Target, a DUF4351 domain-containing protein from Nostocaceae (possibly one domain of it): MHIVTNWMEEGIEQGRRQGFELGINRGIEREKKLIVHLIKKKLGTIDAELETQIISLNLNVVERLAEATFDFSTVEDLRNWLDNL

Starting binder, a 126-residue nanobody (VHH): EVQLLESGGGLVQAGDSLRLSCAASGRTFSIKTMGWFRQAPGKEREFVAAILLSGGSTYYADSVKGRFTISRDNAKNTVYLQMNSLKPEDTAIYYCAATGVSLRNRARNDEIYAYWGQGTQVTVSS

A model of the two together, with the target as the first chain:
């Protein structure tokens, strides 16, 4: 059995995998948060539930939302866009 | 972050039933739609079924309608796929997926699902 004798190697490999996944996820999360920030600058305050909803979308969809936001005038435009996904 | 864990796959005979489970953990309060997709060898991933967690509306691919039932247990953040009258054509890796919006007429669009499980193999022999 390799489990007991290979704990250090397993820890290093697990840490490498986790670090790569963390880096990708942090990049995705940063981009989504930046897009939400820009939406707030155009539309004003959006509630926390709506912000959470946006962050729970696939990144490609959030990027399309960012482009659509140029055409929004109100937070209701944002809600309508999300409802028609 | 949300994690999805599928279970219940296996090898069965044509005509048999199987029940897949997908347990969600993490920030599950943000999830509004959960669904199942499948991918057979050499084919593109295809939609199977979805459920809106608010209201319980369900959507099915034509190829499984009447045979498969998607359901949920909100107390356990778990979604089920009951698969009856299985055919060899149902052989695939089945993936659970989740997203933060209610996907009424777009539930079939895999682009919108942010969270995916690792998949569970279903093999139906003739």

The target site comprised the helical residues Thr52, Gln53, Ser56, Val61, Leu82, Asp83 and Asn84, and the loop residues Leu57, Asn58 and Leu85, the last of which ends the chain. All structures and outcomes were computed rather than measured, so every statement about binding is a prediction drawn from a modeled interface. Numbering is sequential along each chain and follows no antibody scheme. Each mutant was made from the running best and compared with it, beginning with the starting nanobody, which could not be placed confidently on the target.

The first mutant carried serine in place of Thr99 in the binder's CDR3, where no contacts could yet be assigned. The calculation disfavored it. Its binding mode remained unresolved, so the cost of removing this methyl group had no structural explanation.

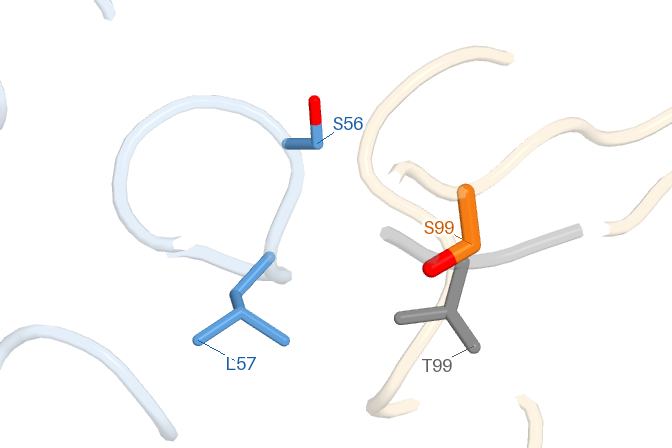
Serine in place of Thr99 near target Ser56 and Leu57, with the old side chain in gray, the new one in orange and target residues in blue. Here and below, any dashes link polar atoms that lie close in one sampled model; some don't hold up in repeat predictions, and the text doesn't count them.

Alanine was tried in place of Leu103, another CDR3 residue without assignable contacts. This substitution was expected to help, and the mutant became the running best. The nanobody now had a credible placement, with Ala103 just grazing target Leu85. So light a contact suggested that the benefit came from removing bulk, perhaps letting the loop settle against the target.

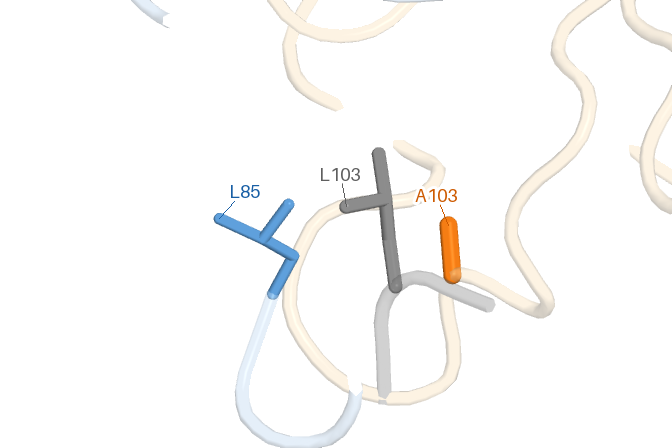
Alanine in place of Leu103, shown with target Leu85.

Asparagine was introduced in place of CDR3 Tyr113, which lightly touched target Ser56 and Asn58. The mutant was strongly disfavored and could not be positioned reliably. Those faint contacts hardly accounted for the loss, and the aromatic ring may instead have supported the shape of the loop.

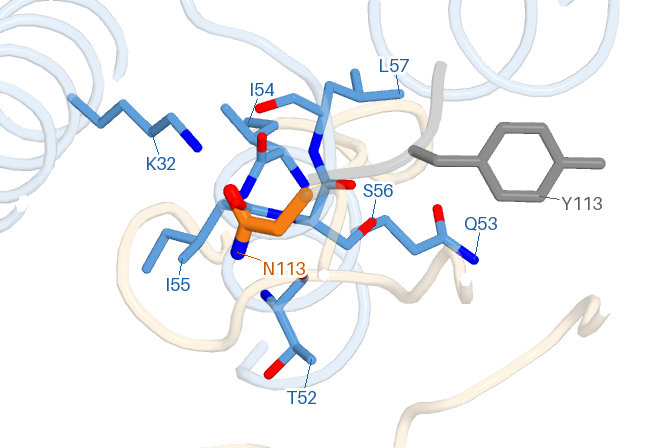
Asparagine in place of Tyr113, laid onto the earlier design's pose near target Ser56 and Leu57.

The next mutant had glycine in place of Val101, a CDR3 residue resting against target Gln53 and Leu57. The change was expected to hurt. No dependable complex emerged, plausibly because glycine removed the nonpolar surface covering Leu57 and loosened the backbone.

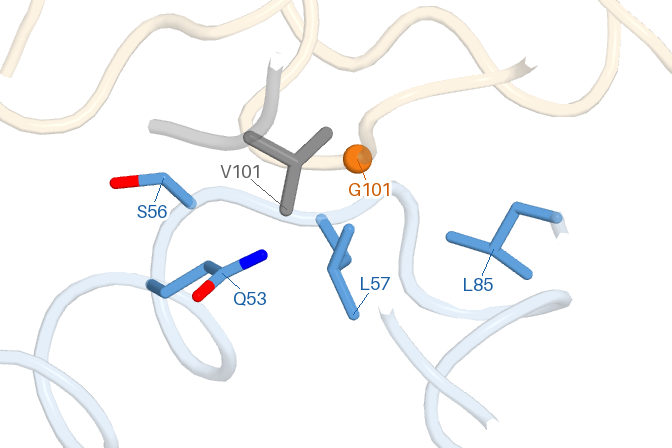
Glycine in place of Val101, with target Gln53, Ser56, Leu57 and Leu85.

Glycine was also tested in place of CDR3 Glu111, whose backbone hydrogen-bonded to target Asn58 and whose carboxylate formed a salt bridge with target Arg64. The calculation disfavored this by a wide margin, and the placement became uncertain. In this background the charge pair may have helped to hold the loop in position.

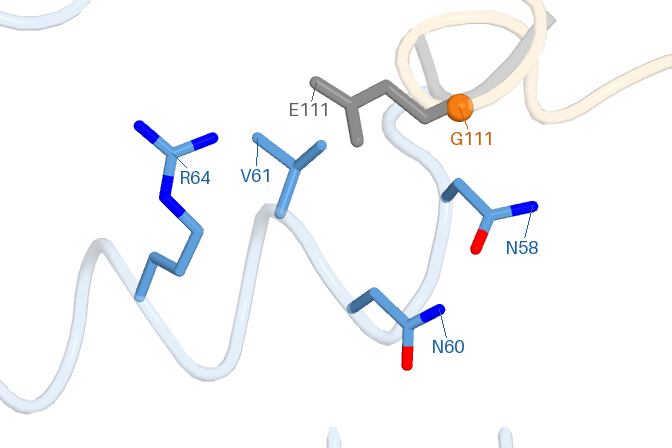
Glycine in place of Glu111, with target Asn58, Asn60, Val61 and Arg64.

One mutant combined asparagine in place of Ser30 (CDR1), tyrosine in place of Gly100 and lysine in place of Tyr115 (both CDR3). Ser30 had brushed target Thr52, while target Ser56 had a hydrogen bond with the Gly100 backbone and lay against Tyr115. The set was disfavored. The model gave no clear binding mode, and although the surroundings of Ser56 had been considerably altered, no single substitution could be blamed.

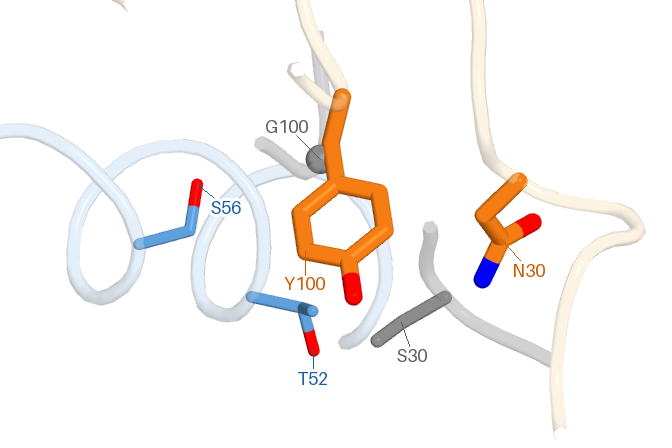
Tyrosine in place of Gly100 and asparagine in place of Ser30, with target Thr52 and Ser56.

Tryptophan was put in place of Asn105 in CDR3. The asparagine side chain hydrogen-bonded to the backbone of target Asn84, and its main chain paired with that of target Leu85. This was expected to hurt considerably. The mutant lacked a reliable placement, probably because a bulky indole could not reproduce the geometry of a small amide beside the target's C-terminus.

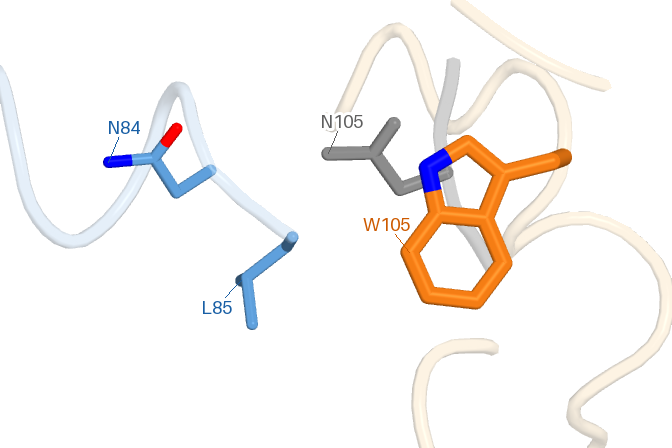
Tryptophan in place of Asn105, laid onto the earlier design's pose beside target Asn84 and Leu85.

Tryptophan in place of Lys32 (CDR1) was combined with proline in place of Ala114 and phenylalanine in place of Tyr115 (both CDR3). Lys32 had formed a salt bridge with target Glu49. Ala114 had shared a backbone hydrogen bond with target Ser56 and rested on it and Leu57, and Tyr115 also leaned on Ser56. The calculation strongly disfavored the combination and left its position unresolved. Tryptophan cannot form the salt bridge and proline has no backbone NH to donate, but the individual effects were not separated.

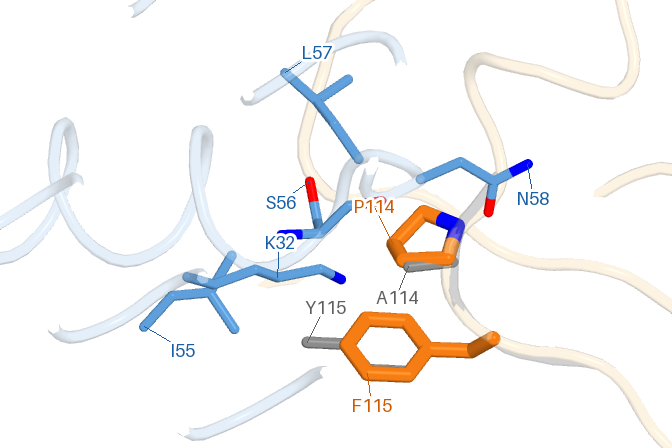
Proline in place of Ala114 and phenylalanine in place of Tyr115, laid onto the earlier design's pose near target Ser56, Leu57 and Asn58.

Isoleucine was tried in place of Val101, the residue lying against target Gln53 and Leu57. The mutant was disfavored, and no trustworthy complex was obtained. Since both a larger nonpolar side chain and none at all had fared worse, the position appeared to need a close fit in size.

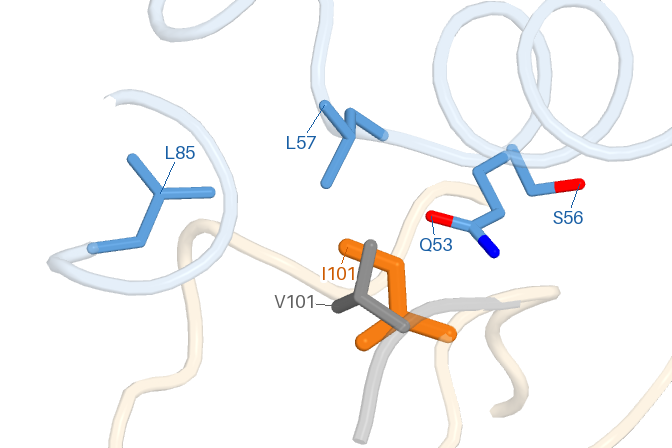
Isoleucine in place of Val101, with target Gln53, Ser56, Leu57 and Leu85.

Methionine was substituted in place of CDR3 Ser102, which made only glancing contact with target Leu85. It was expected to hurt. The binding mode was again uncertain, and the slight original contact did not show why, although a long nonpolar side chain may have suited the loop less well than a small hydroxyl.

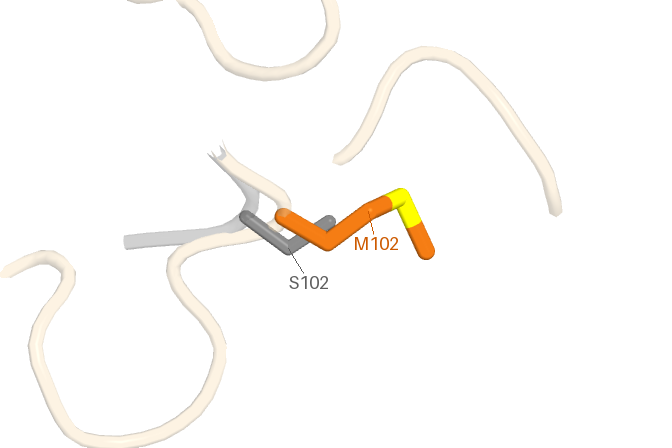
Methionine in place of Ser102, with no target residue close enough to be drawn.

The following mutant had glycine in place of Arg106, a CDR3 residue that lay against target Leu85. The calculation favored it, and it became the running best, retaining Ala103. Gly106 formed a main-chain hydrogen bond with Leu85, and binder Glu111 gained a hydrogen bond to target Asn60. The conformational freedom of glycine probably let the backbone approach the target's C-terminus more closely.

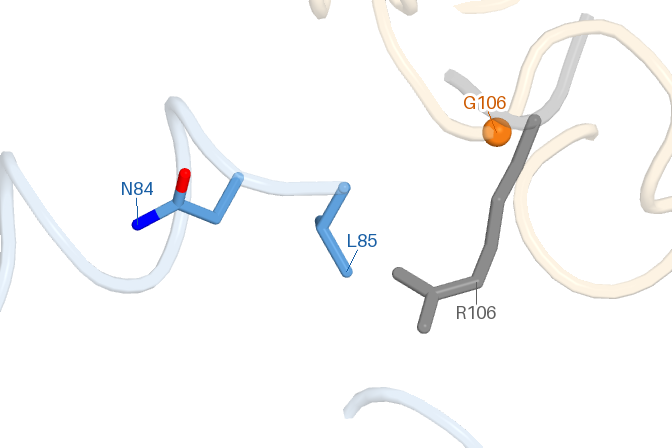
Glycine in place of Arg106, with target Asn84 and Leu85.

Glutamate was introduced in place of CDR3 Asn109, which had no persistent contact with the target. It was expected to hurt badly, and the nanobody could no longer be placed with confidence. The contacts offered no explanation, though an effect on loop conformation or charge was possible.

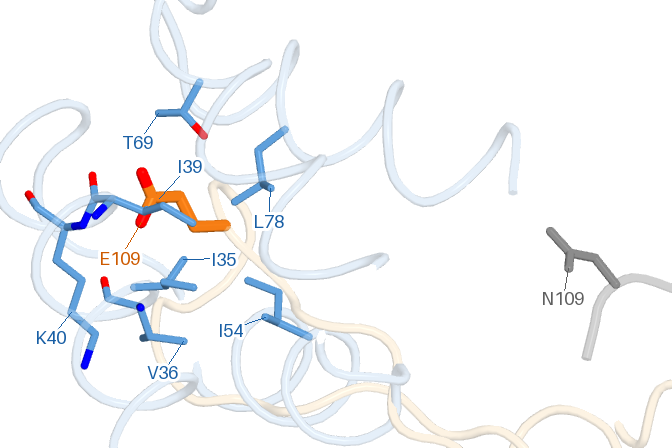
Glutamate in place of Asn109, laid onto the earlier design's pose, with target residues including Ile35, Val36, Ile39 and Lys40.

Glycine in place of Glu111 was tested again, now alongside Gly106. Here the glutamate paired through its backbone with target Asn58, hydrogen-bonded to and rested on Asn60, and formed the salt bridge with Arg64. The mutant was disfavored, though less severely than before. It stayed in position and kept the backbone bond to Asn58, so the penalty likely reflected the lost contacts with Asn60 and Arg64.

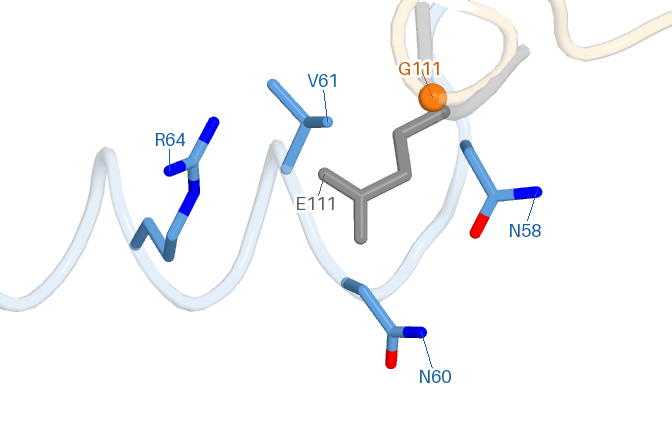
Glycine in place of Glu111, shown with target Asn58, Asn60, Val61 and Arg64.

Another mutant carried valine in place of Ser30, lysine in place of Gly100 and aspartate in place of Ala103. Ser30 and Ala103 had skimmed target Thr52 and Leu85, respectively, and the Gly100 backbone had hydrogen-bonded to target Ser56. The set was heavily disfavored by the calculation and yielded no convincing complex. New charges near largely uncharged target residues may have been costly to bury, but none of the substitutions was tested alone.

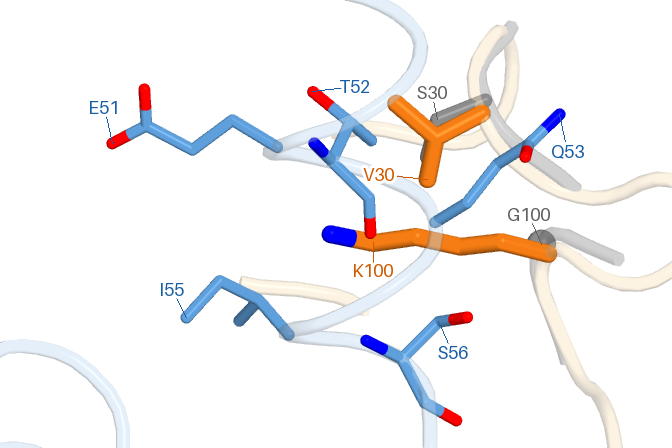
Lysine in place of Gly100 and valine in place of Ser30, laid onto the earlier design's pose near target Thr52, Gln53 and Ser56.

Threonine was tried in place of Val101, which still sat against target Gln53 and Leu57. This was expected to hurt substantially, and the placement became unreliable. Threonine has nearly the shape of valine but exchanges a methyl for a hydroxyl, suggesting that the position required nonpolar character as well as the appropriate size.

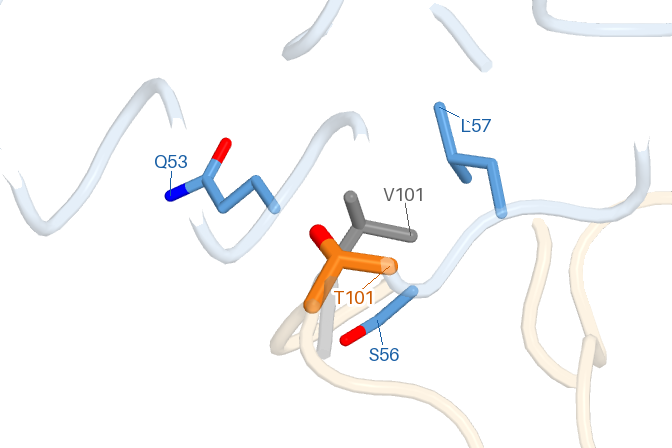
Threonine in place of Val101, with target Gln53, Ser56 and Leu57.

Leucine in place of Gly100, valine in place of Ala107 and phenylalanine in place of Ile112 were introduced together in CDR3. The Gly100 backbone had bonded to target Ser56, Ala107 had no lasting contact, and Ile112 had loosely touched target Ser56, Leu57, Asn58, Val61 and Leu85. The calculation disfavored the mutant. Leu100 rested on Ser56 and made a backbone hydrogen bond to target Gln53, Phe112 lay against Val61 and Leu85, and Val107 remained unengaged. Binder Thr99 lost its hydrogen bonds to Ser56, while binder Glu1 was no longer close to the like-charged target Glu29. These mixed changes did not identify the cause.

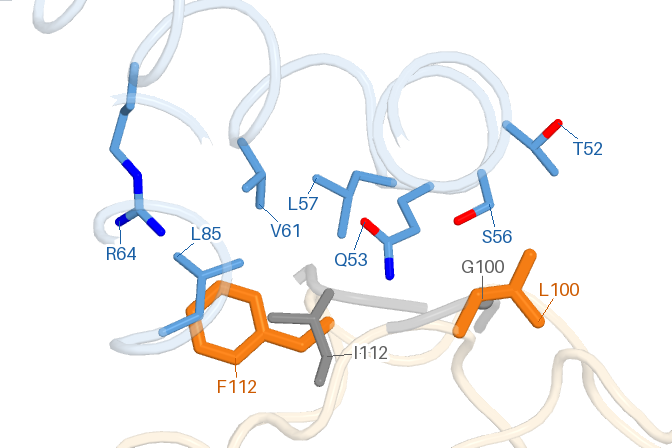
Phenylalanine in place of Ile112 and leucine in place of Gly100, with target residues including Gln53, Ser56, Val61 and Leu85.

A further CDR3 mutant had tyrosine in place of Val101, lysine in place of Asn109 and threonine in place of Tyr113. Val101 had covered target Gln53 and Leu57, Asn109 had no regular partner, and the Tyr113 backbone had hydrogen-bonded to target Asn58. The combination was expected to hurt greatly, and no clear binding mode was found. Each position had already proved sensitive to other substitutions, so any of them could have contributed.

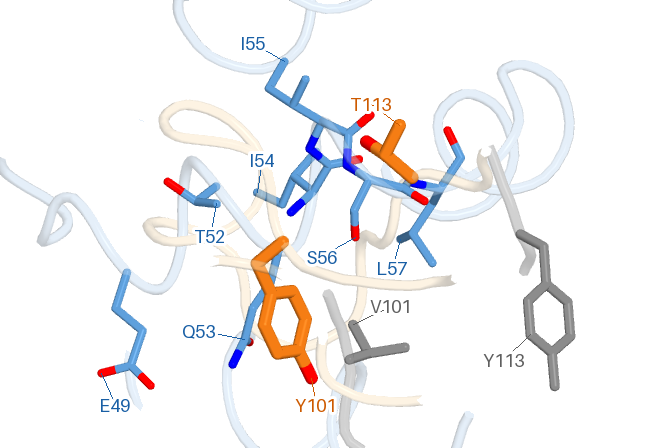
Tyrosine in place of Val101 and threonine in place of Tyr113, laid onto the earlier design's pose near target Gln53, Ser56 and Leu57.

Leucine in place of Gly100 was next combined with glycine in place of Glu111 and leucine in place of Ile112. Gly100 had bonded to target Ser56, Glu111 had engaged target Asn58, Asn60 and Arg64, and Ile112 had lightly touched the surface around target Val61 and Leu85. The calculation strongly favored this mutant, which became the running best with all three substitutions. Leu100 again rested on Ser56 and bonded through its backbone to target Gln53, Gly111 kept only the backbone pairing with Asn58, and Leu112 settled onto Val61 and Leu85. Binder Ser102 gained a hydrogen bond to the backbone of target Asp83. As before, the Thr99 bonds to Ser56 and the proximity of binder Glu1 to target Glu29 disappeared. Gly111 had been disfavored alone and Leu100 in other company, so no single substitution could be credited. Possibly the flexible glycine allowed both leucines to seat well enough to outweigh the lost salt bridge.

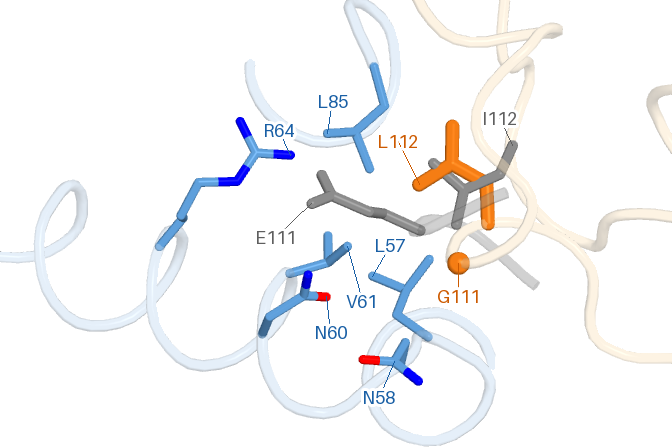
Glycine in place of Glu111 and leucine in place of Ile112, with target residues including Asn58, Val61, Arg64 and Leu85.

Methionine was tested in place of CDR3 Arg104, which hydrogen-bonded to the backbone of target Asp83, lay against Asn84 and paired through its main chain with Leu85. The substitution was expected to hurt markedly. Met104 retained only the Leu85 bond, while binder Ser102 lost its bond to Asp83 and binder Asn105 lost both its bond to Asn84 and its packing there. The guanidinium group, for which methionine offers no equivalent donor, thus appeared to support a wider polar network.

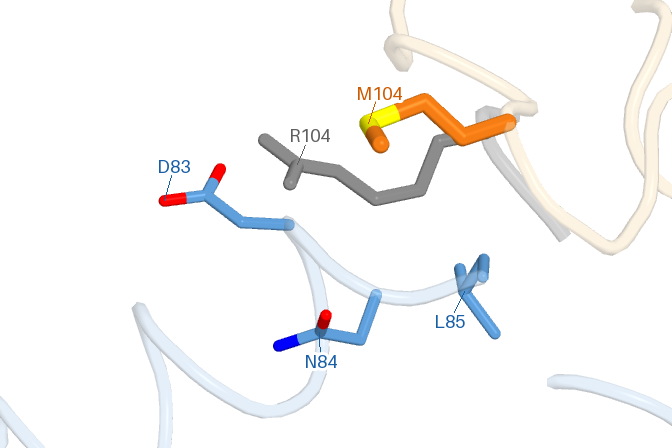
Methionine in place of Arg104, with target Asp83, Asn84 and Leu85.

The best design overall carried Leu100, Ala103, Gly106, Gly111 and Leu112. It was strongly favored over the starting nanobody and had a confidently modeled interface formed by CDR3.

Its sequence was: EVQLLESGGGLVQAGDSLRLSCAASGRTFSIKTMGWFRQAPGKEREFVAAILLSGGSTYYADSVKGRFTISRDNAKNTVYLQMNSLKPEDTAIYYCAATLVSARNGARNDGLYAYWGQGTQVTVSS

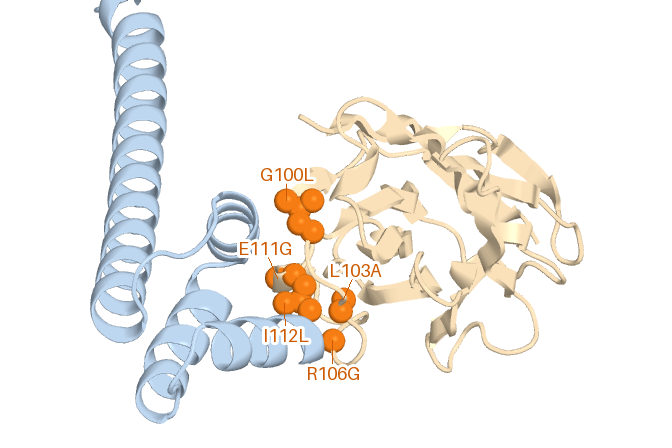
The final complex, with the target in pale blue, the binder in pale orange and side chains that differ from the start as orange spheres.

For this target, the predictions favored a CDR3 that combined hydrogen bonds to exposed backbone with closely fitted nonpolar packing. At the target's C-terminus, they favored polar side chains on the binder: Ser102 and Arg104 bonded to the backbone of target Asp83, and Asn105 to that of Asn84. The main chain of binder residues 104 to 106 engaged target Leu85, with glycine preferred to arginine at 106 and alanine to leucine at 103. Nonpolar packing came from binder Val101 on target Gln53, Leu57 and Leu85, from Leu112 on target Val61 and Leu85, and from Leu100 and Ala114 on target Ser56. Binder Gly111 maintained the backbone pairing with target Asn58, but Leu100, Gly111 and Leu112 were supported only as a set.

The predictions argued against making binder position 101 smaller, larger or more polar, and against methionine at 102 or 104, tryptophan at 105, or removing the Glu111 side chain on its own. They also favored keeping Asn109 and Tyr113, which seemed to matter more than their sparse contacts with the target suggested.